Substitutions in a minibinder against a phage head-tail connector protein

The target is a phage gp6-like head-tail connector protein from Neisseriaceae, possibly a single domain of it. Its site is a mostly helical surface that mixes nonpolar side chains with polar and charged ones. Nothing here rests on a binding measurement: structures and outcomes alike are predictions.

Target sequence: MALLDLVKAHLRIDGDEHDTLLQHLIASATAECRRFTGLKADAAELSEPDIQTGILLAVQADFDGNPAQRTVYLRAAQALWTPFCRQFGV

Starting minibinder, 68 residues: SRPAARRLIRRAQRLAARIRDPELRGHAQALVRAVAKVIREDPTLDAEESAQEVLDAVERMRRVFELQ

Co-folded model of the target and the binder:
Amino acid sequence: MALLDLVKAHLRIDGDEHDTLLQHLIASATAECRRFTGLKADAAELSEPDIQTGILLAVQADFDGNPAQRTVYLRAAQALWTPFCRQFGV
Amino acid sequence: SRPAARRLIRRAQRLAARIRDPELRGHAQALVRAVAKVIREDPTLDAEESAQEVLDAVERMRRVFELQ
Repeated sequence: MALLDLVKAHLRIDGDEHDTLLQHLIASATAECRRFTGLKADAAELSEPDIQTGILLAVQADFDGNPAQRTVYLRAAQALWTPFCRQFGV
Repeated sequence: SRPAARRLIRRAQRLAARIRDPELRGHAQALVRAVAKVIREDPTLDAEESAQEVLDAVERMRRVFELQ
């Protein structure tokens, strides 16, 4: 199941008229996830459900105009991403 | 209304568990788990509103992808 389809269902978007915007938001949220976790663009972990659901929540935060809900969505995304964070040092 | 929020989260968890597609079920369960954690850890949030939105989101996932 493509992340775009999940995003459209979650945001109640029925048509394709917003696809370019949504793909941009997905790319932006994916970059944010990578900055937060330290994962590389080709990391297998980026396909994990918790990672993908966190990206969904970050897109929703950018799409939703309600500041209080945006905070909940961003914090929930970070909660899902936290177990994947790289640590410094060996 | 933290008791009401907890009831809504439990309902969302039960609904998510009934999703047939394993990939979609994983997404719904992750969504409920993450938001439940956030509202549990921050008492300043409107927990009932956030819990209701999570339940509504899980219902939409089922309706759009599994109920026609």

The binder meets the site with its second and third helices and the loop between them. Each mutant is made from, and compared with, the best design so far, called the parent.

1. What does L45Y do in the binder's loop, where leucine rests against target V72? The modelled interface deteriorates. Tyrosine touches target T71, V72 and R75 and hydrogen bonds to R75, so the contacts alone do not explain the decline. Perhaps the loop accommodates a bulky, partly polar ring less easily than leucine.

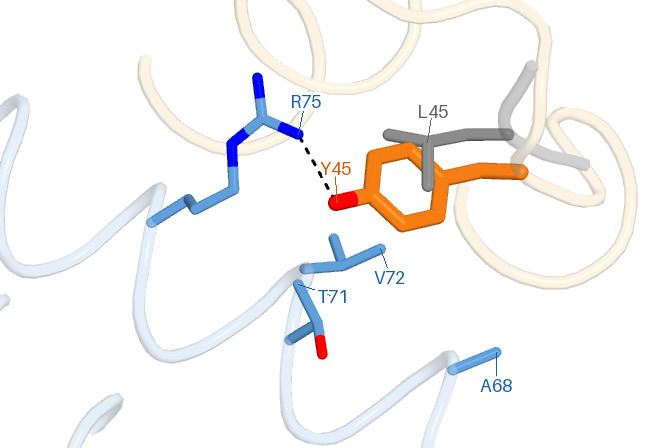
L45Y near target T71, V72 and R75, with the old side chain in gray, the new one in orange and target residues in blue. The close-ups each come from a single predicted structure, whose polar contacts are dashed; only those that persist from model to model count as bonds in the text.

2. Does the charge reversal R63E matter on helix 3, where the binder's arginine has no lasting contact with the target? The score is about level. Glutamate finds no steady partner either, which probably explains the indifference.

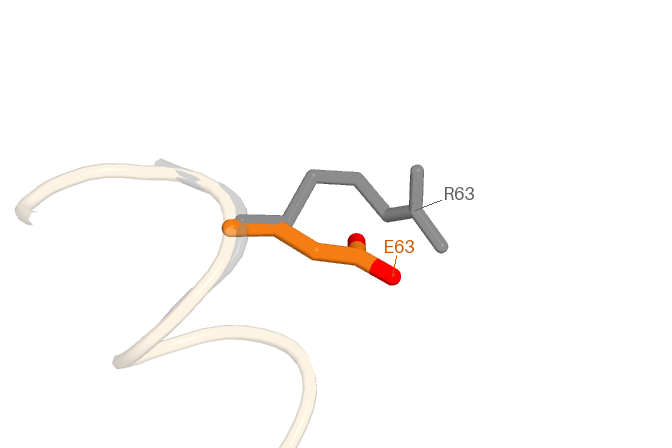
R63E, with no target residue near enough to be drawn.

3. Binder F65, on helix 3, lies against target M1, D5, L6 and A9; what follows when F65Y adds a hydroxyl? The mutant is far inferior by the score. No reliable pose emerges, so its contacts cannot be described. One possibility is that this largely nonpolar patch offers the hydroxyl neither room nor a partner.

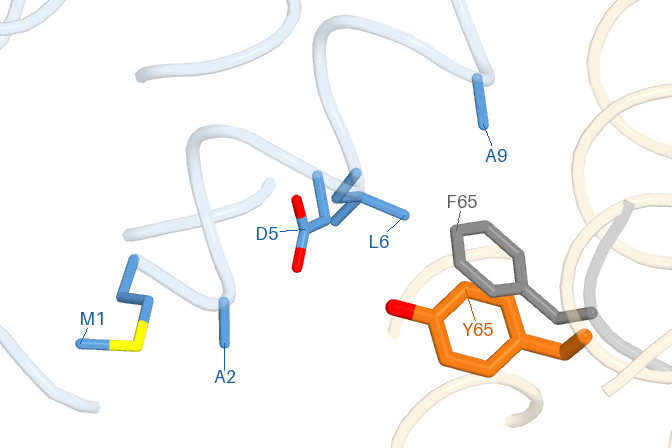
F65Y with target M1, A2, D5, L6 and A9.

4. What comes of adding a hydroxyl through A57S, where the helix 3 alanine only grazes target H10? The modelled interface improves, and this mutant becomes the parent. Serine sits against H10 and hydrogen bonds to it, while binder M61 gains contact with target L6. A small polar group plausibly satisfies the histidine without crowding it.

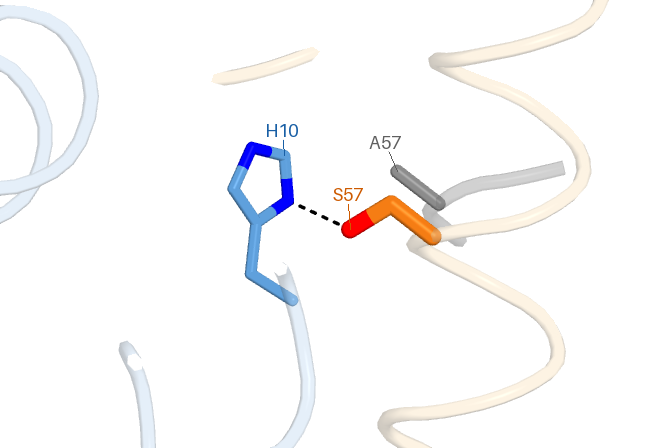
A57S beside target H10.

5. Binder R60, on helix 3, hydrogen bonds to the backbone of target A9 and leans on target R12; how does R60E fare? It scores much like the parent, which stays. Glutamate touches A9 and R12 but lacks the backbone bond and forms no salt bridge. A more suitable charge may offset the lost bond.

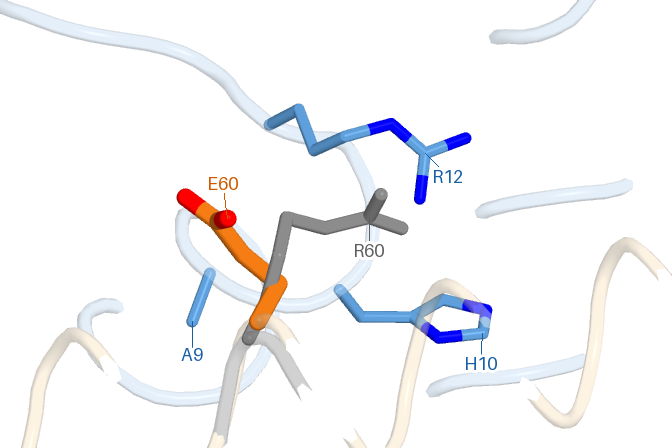
R60E with target A9, H10 and R12.

6. What is the effect of E23L on helix 2, where glutamate hydrogen bonds to the backbone of target M1? The modelled interface holds steady, and the parent is kept. Leucine merely brushes M1, suggesting that the original bond, perhaps in competition with water, contributes little.

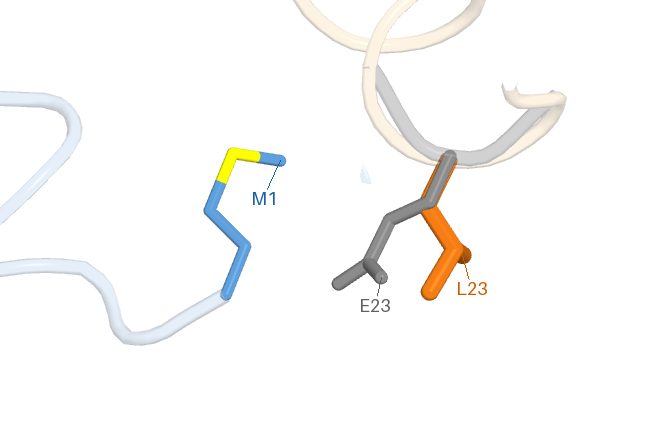
E23L beside target M1.

7. And what of R60P, replacing the same helix 3 arginine that meets target A9 and R12? The modelled interface deteriorates sharply. Proline still touches R12, and some contacts appear elsewhere, but binder L24, A30 and S50 lose target M1, D50 and Q69, respectively. Since glutamate is tolerated here, the likely cause is proline's backbone, which lacks an amide hydrogen and can distort a helix.

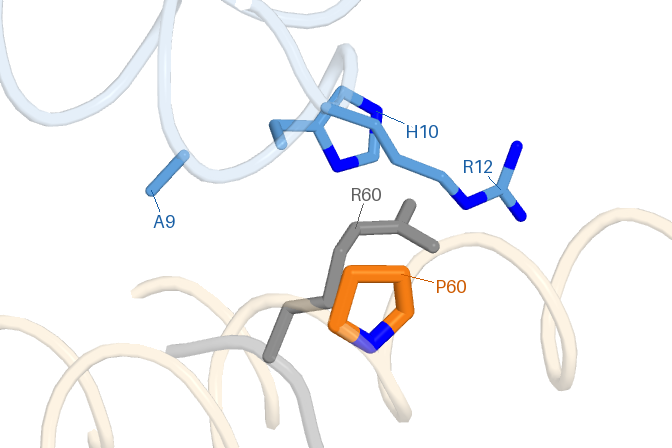
R60P with target A9, H10 and R12.

8. Binder S50, on helix 3, hydrogen bonds to target Q69; where does S50N lead? The mutant is superior by the score and becomes the parent, carrying A57S with it. Asparagine also bonds to Q69. Binder D42 and S57 lose some packing, while binder E53 is no longer near the like charge of target D64. Eased repulsion or a better reach for the amide may account for the gain, though the contacts do not settle it.

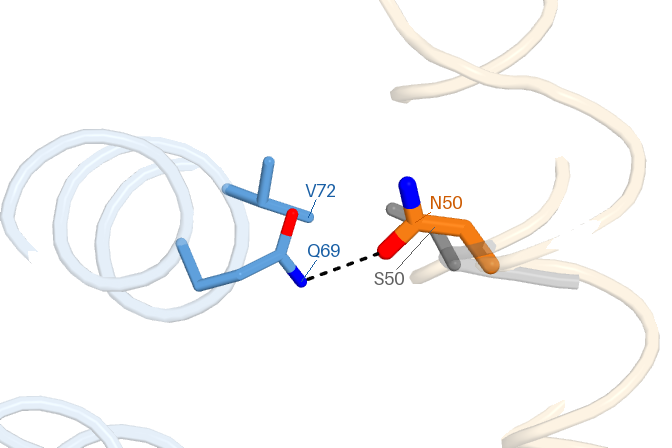
S50N with target Q69 and V72.

9. How does the target take M61H, where the helix 3 methionine lies against its L6? The score hardly moves, and methionine stays. Histidine only skims target L6 and H10, while binder L31 gains target T53. Either these changes balance, or this position's packing matters little.

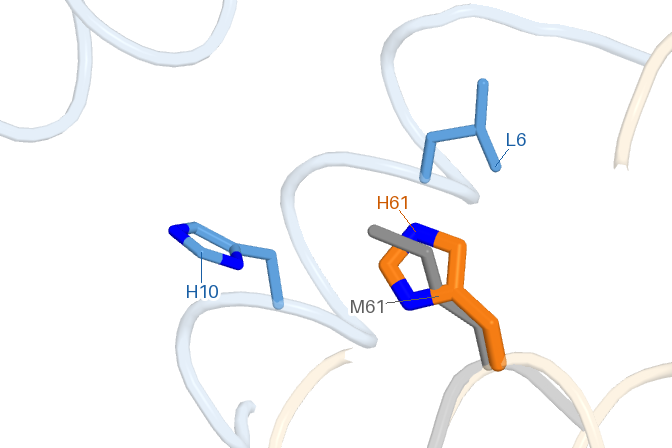
M61H with target L6 and H10.

10. Binder G26, on helix 2, scarcely reaches target P49; what happens when G26F supplies a large side chain? The result is far inferior by the score. The ring does settle against P49, and binder D42 regains packing with target R75, but binder E53 loses its packing with target Y73. The added bulk may shift how the binder sits.

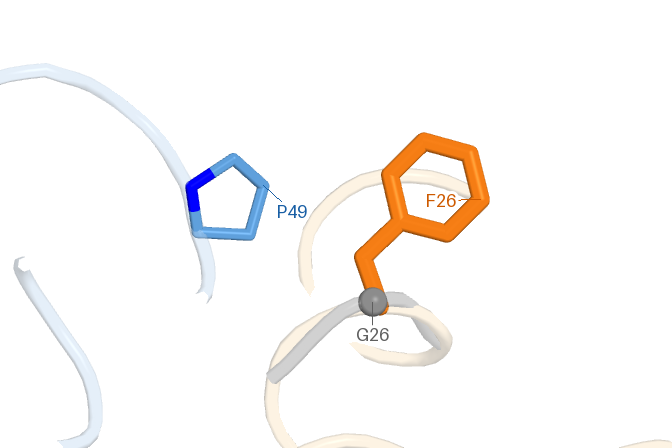
G26F beside target P49.

11. What does a ring do further along helix 2, where V35F replaces a valine in faint contact with target A76? There is no appreciable change in score, so the parent stands. Phenylalanine reaches target L57 and Y73, and binder L31 gains target T53, but binder V38 loses target V72. One patch of packing seems to be traded for another.

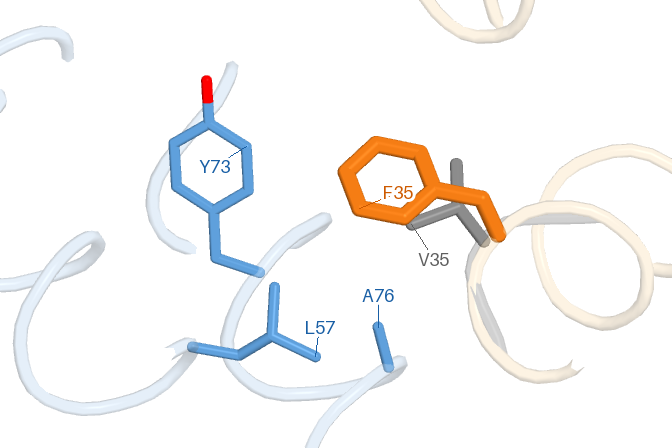
V35F with target L57, Y73 and A76.

12. Binder L24, on helix 2, touches target M1; how does L24R compare? The modelled interface deteriorates greatly. Arginine still touches M1, but binder H27 loses its contact with target Q52 and its hydrogen bond to target T53, and binder F65 loses target D5. A long, charged side chain in this nonpolar spot apparently unsettles its neighbours.

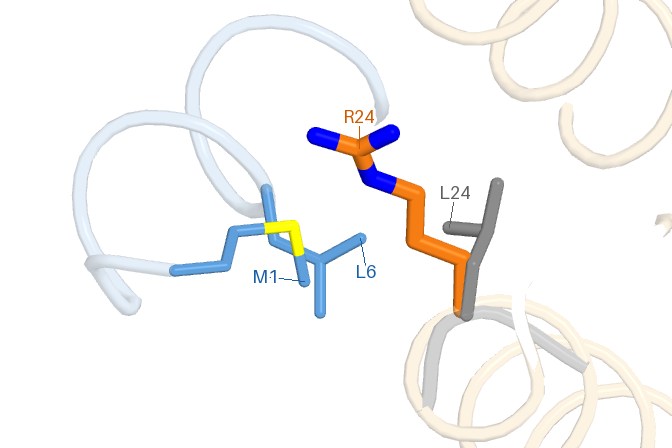
L24R with target M1 and L6.

13. What about H27F on helix 2, where histidine nestles among target L6, P49 and Q52 and hydrogen bonds to T53? By the score, the mutant is far inferior. Phenylalanine meets target L6, Q52, T53 and L56 but leaves P49, and the bond to T53 now involves backbone. Binder N50 and M61 also lose their partners. The site likely favors histidine because its ring can both pack and hydrogen bond.

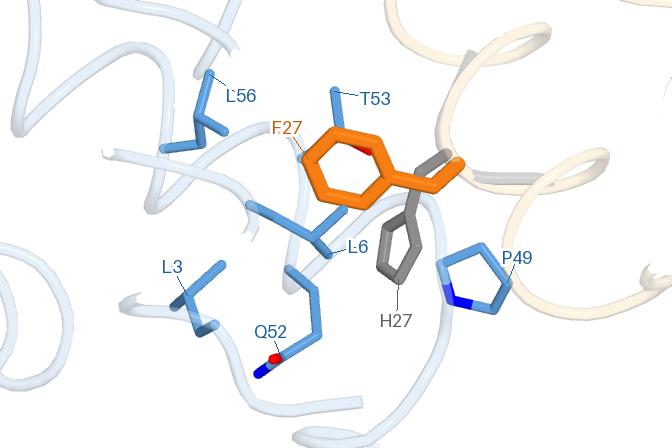
H27F among target L3, L6, P49, Q52, T53 and L56.

14. Binder L31, on helix 2, spans target H10 and L57; what does L31S bring? A large deterioration of the modelled interface follows. Serine makes only glancing contact with target T53 and L57, and despite gains elsewhere, binder H27 and A30 lose packing. The short, polar side chain probably leaves a nonpolar space unfilled.

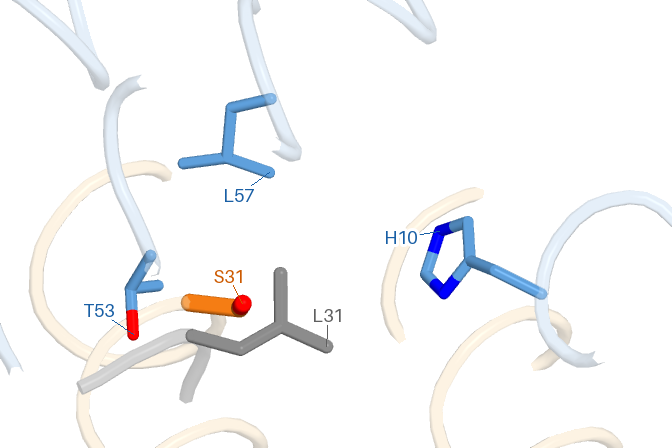
L31S with target H10, T53 and L57.

15. Returning to the helix 3 methionine against target L6, how does M61F perform? It is about even with the parent and is not carried forward. The ring covers target L6, A9 and H10, while binder V64 loses A9. With methionine, histidine and phenylalanine scoring alike, the extent of contact here seems to matter little.

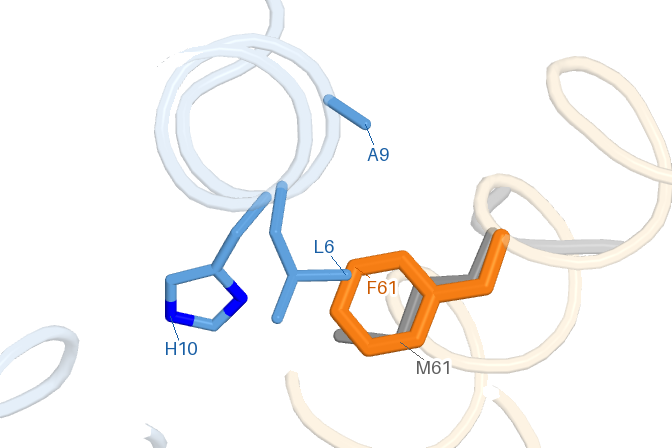
M61F with target L6, A9 and H10.

16. What if L45K puts lysine in place of the loop leucine beside target V72? The mutant proves far inferior by the score. Lysine keeps no stable contact with the target, presumably preferring water. Taken with the tyrosine result, this suggests that a medium-sized nonpolar side chain suits V72.

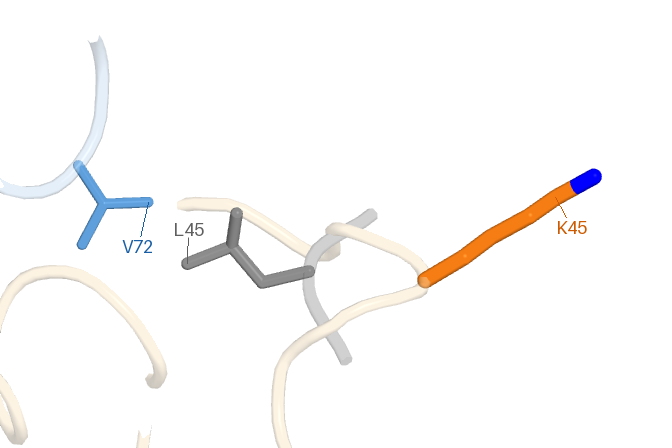
L45K beside target V72.

17. Binder E53, on helix 3, lies against target Y73 and hydrogen bonds to it; what is the effect of E53L? The modelled interface deteriorates steeply. Leucine hardly reaches target Q69 and Y73. Its side chain cannot accept a bond from the tyrosine hydroxyl, which is the likely cost.

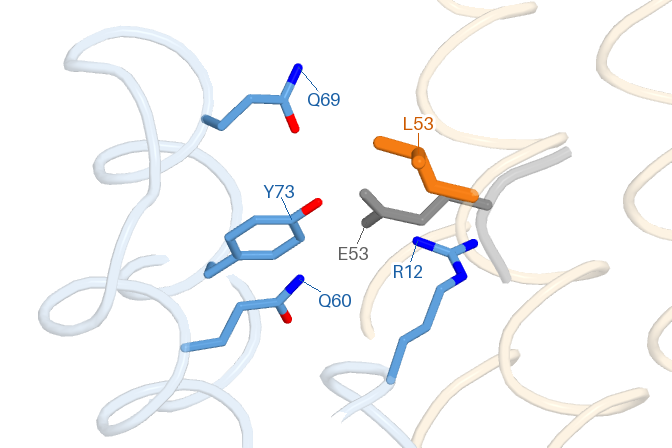
E53L with target R12, Q60, Q69 and Y73.

18. How does V38N fare on helix 2, where valine fits among target V72, R75 and A76? It is inferior by the score. Asparagine exchanges that packing for a hydrogen bond to the V72 backbone, while binder A30, N50 and E53 lose contacts with target L80, Q69 and Y73. The new bond appears not to repay the lost nonpolar fit.

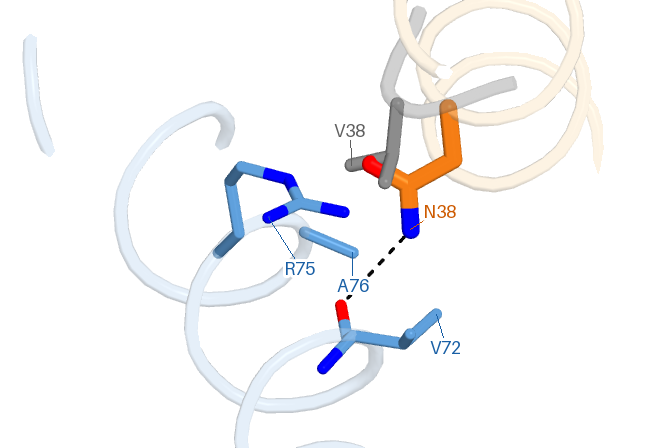
V38N with target V72, R75 and A76.

The best design overall carries A57S and S50N. It is far superior to the starting design by the score, and its interface is predicted with confidence.

Final sequence: SRPAARRLIRRAQRLAARIRDPELRGHAQALVRAVAKVIREDPTLDAEENAQEVLDSVERMRRVFELQ

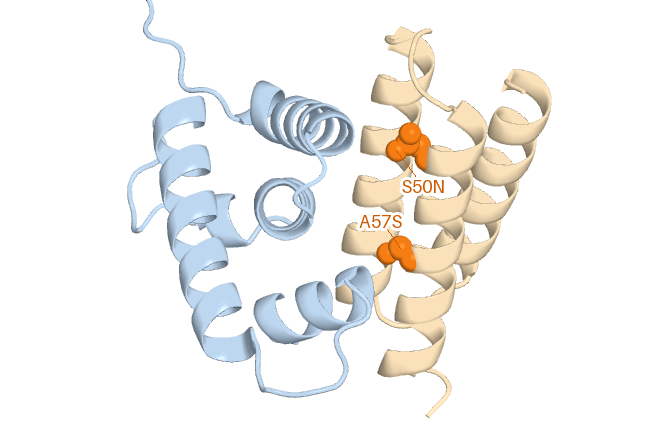
The final complex, with the target in pale blue, the binder in pale orange and the side chains changed by S50N and A57S as orange spheres.

What, then, does this target want? The predictions favor nonpolar binder side chains of fitting size: L24 against target M1, L31 against H10 and L57, V38 and L45 around V72, and F65 on the patch formed by M1, D5, L6 and A9. Among these they favor specific hydrogen bonds, from binder H27 to target T53, N50 to Q69, E53 to Y73 and S57 to H10. The model also keeps salt bridges from binder R33 and D42 to target D50 and R75, though no substitution tests them.

Binder positions 23, 35, 60, 61 and 63 allow some variation without predicted gain. The predictions argue against making the nonpolar anchors polar or charged, replacing binder H27 or E53 with a purely nonpolar residue, putting a large ring at position 26, or placing proline at position 60 in helix 3. Extra contact alone is no guide: they favor a side chain that matches its partner's chemistry and leaves its neighbours well seated.